User: What surface does this 81-residue minibinder cover on its target, a DUF7718 family protein from Mycobacteriales?

Target: MVKRNQQAKRELRKASKAAEQQLGMPDGAYIPPDRDLCIARQWETPVDDLATIRLQFNIWRDNGRMVDFVINVQRLSSTGWVSVERFDCCHGHCHLHIDNAVGTIQTVRTLDCIEDVGKAFIDSQRLADERARTIRDEGA

Starting binder: MSYFEEYDEYFKENELFYEFKDIVEESEDIDELKEKYIALLKEYGYDDSILSQVENIFEANKDSIENLVESLLAYMVRYLQ

The two are predicted to dock like this:
Amino acid sequence: MVKRNQQAKRELRKASKAAEQQLGMPDGAYIPPDRDLCIARQWETPVDDLATIRLQFNIWRDNGRMVDFVINVQRLSSTGWVSVERFDCCHGHCHLHIDNAVGTIQTVRTLDCIEDVGKAFIDSQRLADERARTIRDEGA
Amino acid sequence: MSYFEEYDEYFKENELFYEFKDIVEESEDIDELKEKYIALLKEYGYDDSILSQVENIFEANKDSIENLVESLLAYMVRYLQ
């Protein structure tokens, strides 16, 4: 176990957060626990009848509470399922990442406390379903 | 219980959610949970497409009641409210 390396990672995260606050880009106050200390669950659900678009859910729970999540919007390709959009939590925000030429990132919700994670998850899965259906329709 | 806390505010006036919660808490295994929940959805009048999708969720998660409950709750948020 490299305890010194873990300390350095913790200090880097603190410095990055302080810099963001100084730039006038306020983060929410919520800091999730390390995913390695959480119970992870993953499942997939198709969006369309032909199963060409699906959502992949990843959640992390600590003491029974949802502390983190990632939702991947995936398209079936010749090589398997490929993520084309992702909802995730970083630096006190929940973001949508769109895999386009410019790498668009949109804020879904600011995370100030653990209760915001559940709300962000509900918002994100509803928006993910809408995104998946739009992607399906554009490819038709 | 722990699976439901994030959903209480979202579903606070939703009878289906609380009936599902009761079924999860009273069922002894996944087979009993499936039997009761499918019967409940039929009583609510959900069509065969919804019932089939729920059946698929049960099959895909038959080895983990925790994953099953998580996936059924997420499905309810998207399609059963």

Model: It covers target strands carrying R41, W43, F57 and R61, and a helical face carrying I122, Q125, R126 and D129, mainly using its own helices 1 and 5. All structures and outcomes here are computed, without experimental confirmation.

User: Which way does binding move with S64->A, S71->Y, V77->H and R78->L?

Model: Sharply downward, the prediction says. Binder S71 lay against target W43, V77 against Q125 and R126, and R78 hydrogen-bonded to Q125. The mutant has no reliable placement, so the cause is unclear.

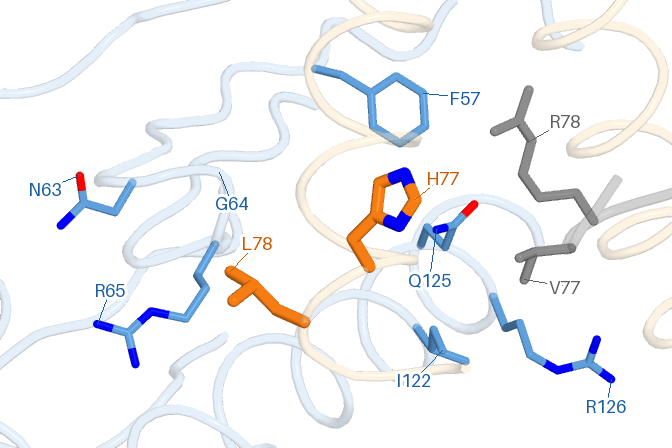
R78->L and V77->H on the earlier pose near target F57, Q125 and R126, with old side chains gray, new ones orange and target residues blue. Only one of the repeated predictions is pictured each time, with dashes for its possible hydrogen bonds; the description keeps to bonds found in a majority of the models.

User: Is E6->G, Y10->E, S64->R and Y79->F a gain, a loss or neutral?

Model: A large predicted loss. Glycine gives up binder E6's salt bridge to target R61, and phenylalanine lacks the hydroxyl that bonded to target D129 and R133. A new bridge from binder E10 to target R126 apparently cannot compensate.

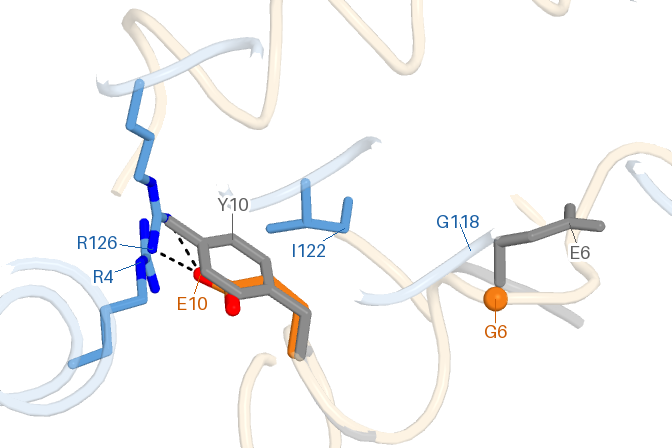
E6->G and Y10->E near target G118, I122 and R126, with the old binder overlaid.

User: Do Y10->R, N61->R, A74->V and R78->S give the target a stronger partner?

Model: No, a far weaker one is expected, with no dependable pose. Binder Y10 hydrogen-bonded to target R126, which might repel an arginine, and serine is much shorter than the R78 that reached target F57 and D129.

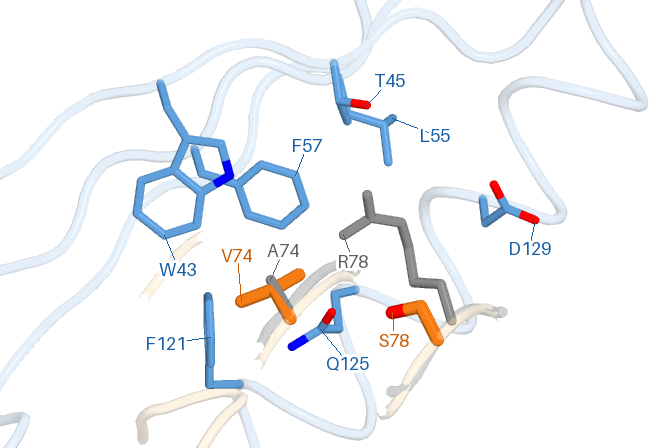
R78->S and A74->V on the earlier pose near target W43, F57 and D129.

User: What's the verdict on S2->D, E66->D, S71->A and Y79->K?

Model: Favourable: predicted binding improves, making this the best design so far. Binder D66 adds a salt bridge to the packing on target R41, and A71 stays against W43. In helix 5, K79 trades tyrosine's hydrogen bonds for bridges to target D48 and D129, despite the like charge of nearby R133. Binder R78 also bridges to D129. Better charge pairing may explain the joint gain.

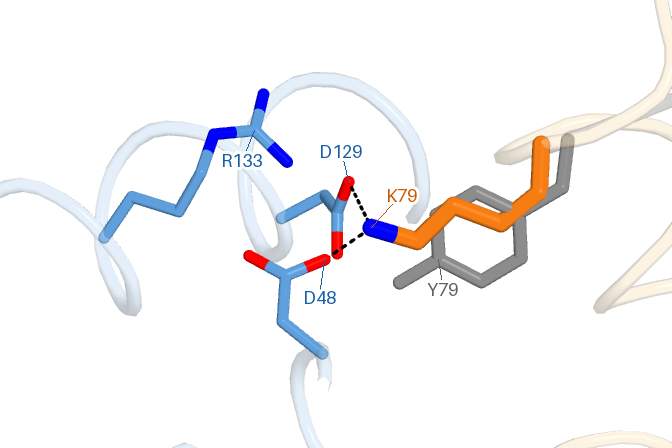
Y79->K beside target D48, D129 and R133.

User: From there, which direction for E9->D, Q53->Y, N61->R and R78->K?

Model: Steeply downward in the prediction, with no trustworthy pose. The first three positions only grazed the target, whereas binder R78 lay across target L55, F57, Q125 and D129. Lysine keeps its charge, which does not suffice in this combination.

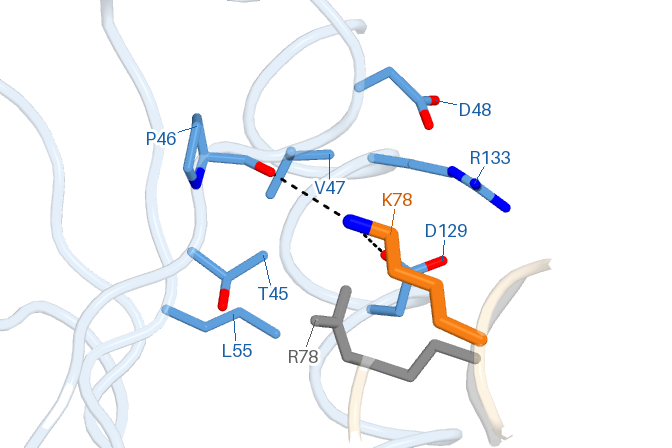
R78->K near target L55, D129 and R133.

User: How would you label Y7->F, Y10->V, Q53->H and E70->I?

Model: A heavy predicted loss, and the placement is uncertain. Both binder tyrosines rested on target I122, and E70 paired with target R61. Isoleucine cannot make that salt bridge, one possible cause.

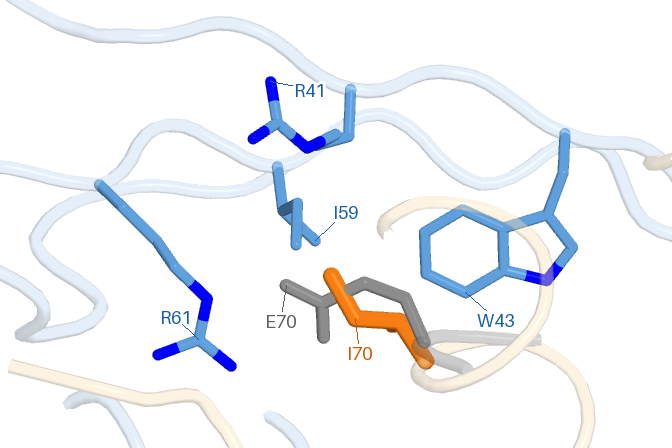
E70->I on the earlier pose near target R41, W43, I59 and R61.

User: Do S49->H and R78->H make a stronger partner?

Model: No, a weaker one, as modelled. Binder position 49 skims target D49 either way. H78 still touches target D129 but loses the salt bridge and the packing on L55, F57 and Q125, suggesting that reach matters here.

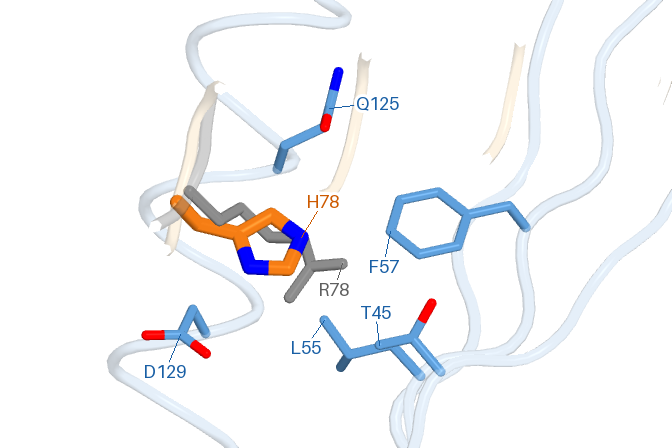
R78->H near target L55, F57, Q125 and D129.

User: Your verdict on E5->R, E70->S, A71->G and R78->Y?

Model: Very unfavourable: predicted binding is far weaker, with no convincing pose. The replacements remove the binder's partners for target R65, R61 and D129, and glycine may loosen helix 5.

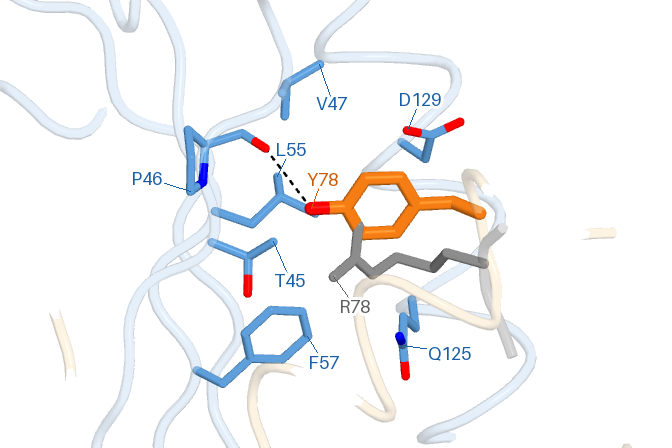
R78->Y near target L55, F57 and D129.

User: Up or down with N67->Y and A71->V?

Model: Down, by the prediction. Binder position 67 exchanges a hydrogen bond to the target Q42 backbone for packing on R41, while V71 still meets W43. Binder E6 and D66 lose packing, so the added bulk may shift the fit.

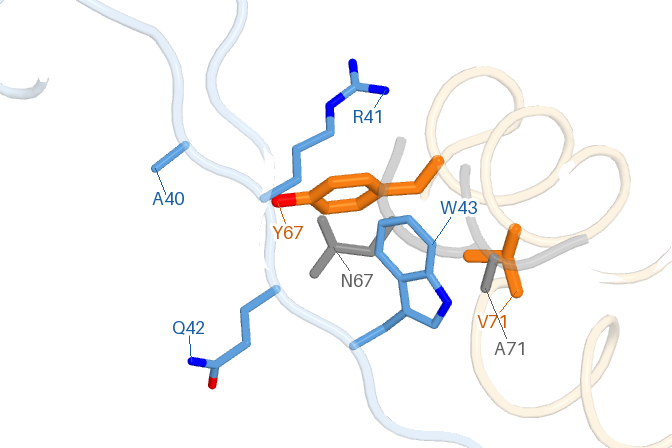
N67->Y and A71->V near target R41, Q42 and W43.

User: Gain, loss or neutral for E70->Y, A71->G, A74->S and R78->M?

Model: A large computed loss. Binder Y70 reduces the salt bridge with target R61 to a hydrogen bond, G71 nearly leaves W43, and M78 packs without bridging to D129. These changes seem to outweigh S74's new hydrogen bond to target W43.

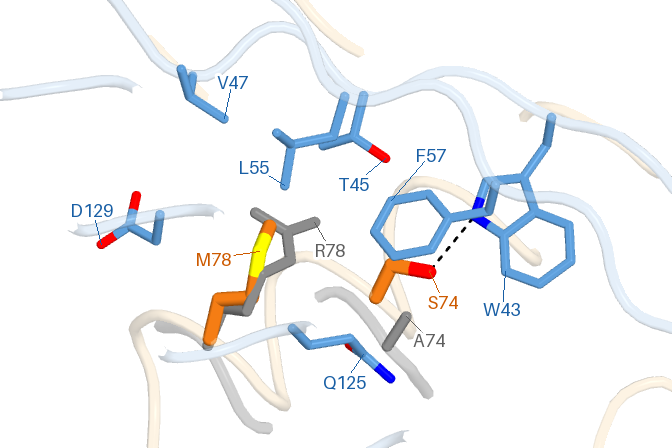
R78->M and A74->S near target W43, L55, F57 and D129.

User: Would E6->Q and E70->W make a stronger partner?

Model: No, a much weaker one is predicted. Both new side chains pack on target M66, but neither can form a salt bridge with target R61 as the glutamates did. Binder D2 picks one up, apparently a poor substitute.

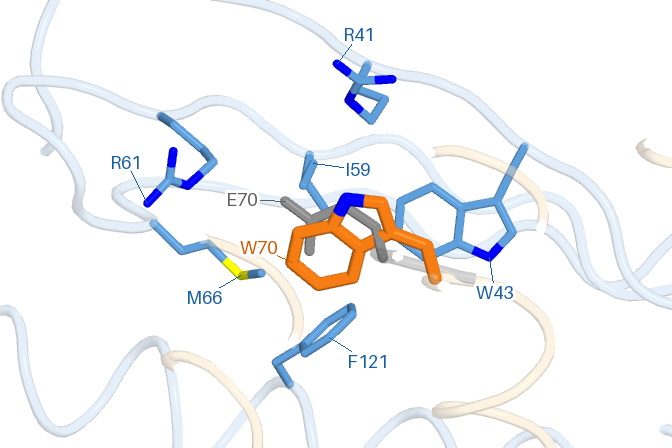
E70->W near target W43, I59, R61 and M66.

User: What's the verdict on N67->T and A74->S?

Model: Favourable: modelled binding improves, and this becomes the best design so far. Binder T67 gives up the bond to target Q42 and rests on W43. S74 trades packing on target F57 for W43 and hydrogen-bonds to Q125. Small polar side chains seem to suit this spot beside the ring.

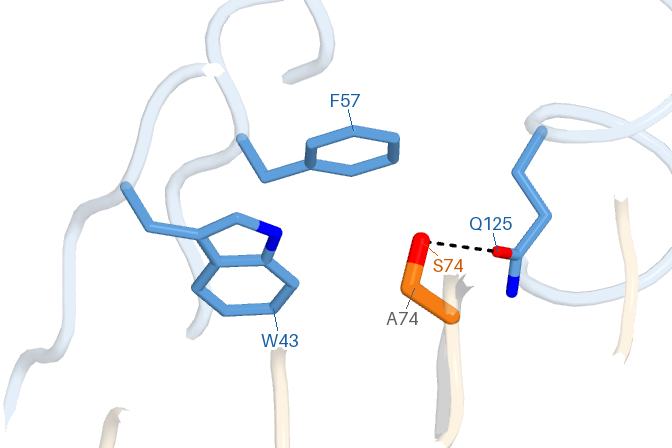
A74->S near target W43, F57 and Q125.

User: Which way do T67->N and R78->M move binding?

Model: Neither way appreciably in the prediction, so T67 and R78 stay. Binder N67 leaves target W43. M78 loses the salt bridge but retains arginine's packing and adds target T45, while binder E5 bridges to target R65. A long, flexible side chain may matter more than charge at 78, though other changes could mask a cost.

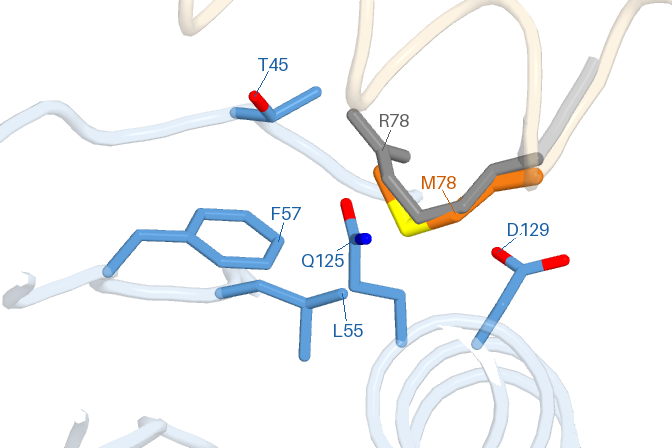
R78->M near target T45, L55, F57 and D129.

User: How do you label D2->L, N56->H, I57->V and I65->Y?

Model: A predicted gain, and all four carry into the best design so far. Binder L2 and Y65 make no lasting target contact, while H56 and V57 merely brush target P46 and T45. Elsewhere, binder F4 settles on target R61 and E5 pairs with R65. The replaced residues' own contacts don't explain the gain.

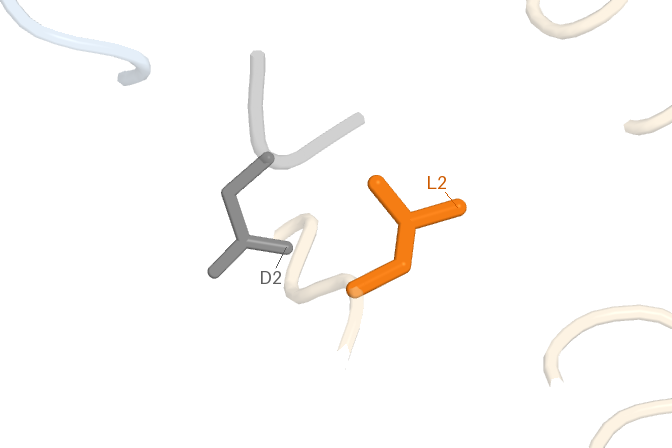
D2->L with the old binder overlaid and no target residue close enough to draw.

User: Do E5->A and E9->Y give a stronger partner?

Model: No, a weaker one is expected. Alanine removes an acid near target E115 but also the salt bridge to R65, probably the greater effect. Binder position 9 loses only a faint touch on target K119.

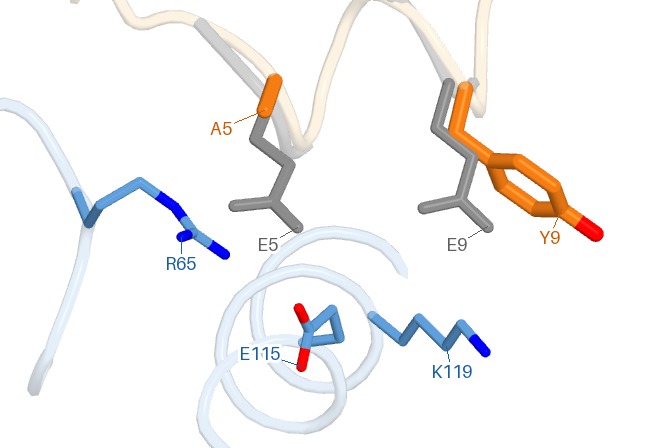
E5->A and E9->Y near target R65, E115 and K119.

User: And the verdict on F4->L, E5->S, E6->D and E70->I?

Model: Strongly unfavourable for predicted binding, with no reliable pose. Binder F4, E6 and E70 all engaged target R61, and E5 engaged R65, so disturbing them together plausibly unseats the binder.

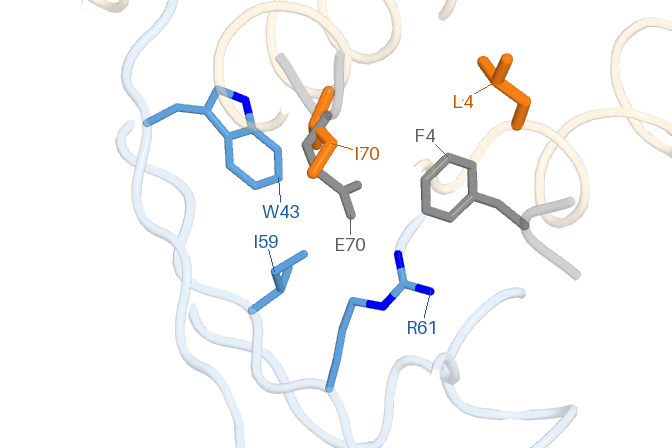
E70->I and F4->L near target W43, I59 and R61.

User: Which direction for Q53->V, E70->Y, A71->V and R78->L?

Model: Far downward, as computed. All four new side chains pack on the target, but the hydrogen bond to target D49 and their positions' salt bridges to R61 and D129 vanish. Packing apparently cannot replace that set of polar contacts.

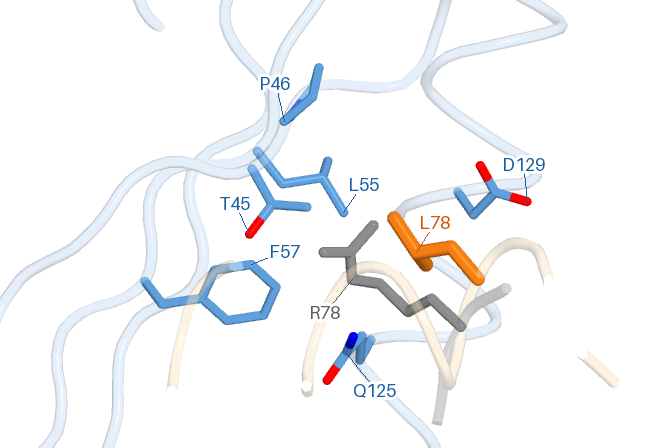
R78->L near target L55, F57, Q125 and D129.

User: Which design is best overall?

Model: The one combining S2->D->L, N56->H, I57->V, I65->Y, E66->D, N67->T, S71->A, A74->S and Y79->K. It is predicted to bind far better than the start, with a confidently modelled interface.

Final binder: MLYFEEYDEYFKENELFYEFKDIVEESEDIDELKEKYIALLKEYGYDDSILSQVEHVFEANKDSYDTLVEALLSYMVRKLQ

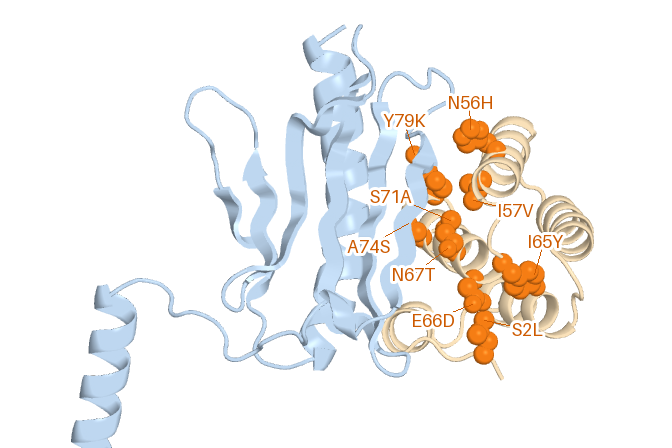
The final complex, target pale blue and binder pale orange, with side chains that differ from the start as orange spheres.

User: What does this target want from a binder?

Model: Replacements came in groups, so individual roles are inferred. The predictions favor acids facing the target's arginines: binder E6 and E70 at R61, E5 at R65 and D66 at R41. They favor compact side chains against target W43, namely binder T67, A71 and S74, with Y7, Y10 and V77 covering target I122. Binder position 78 suits a long side chain across target L55, F57 and Q125, arginine or possibly methionine, and K79 complements target D129.

They disfavor bulk or glycine at binder position 71, and short or ring-shaped side chains at 78. Above all, avoid giving up E6 or E70: every mutant that replaces either is predicted to bind far worse.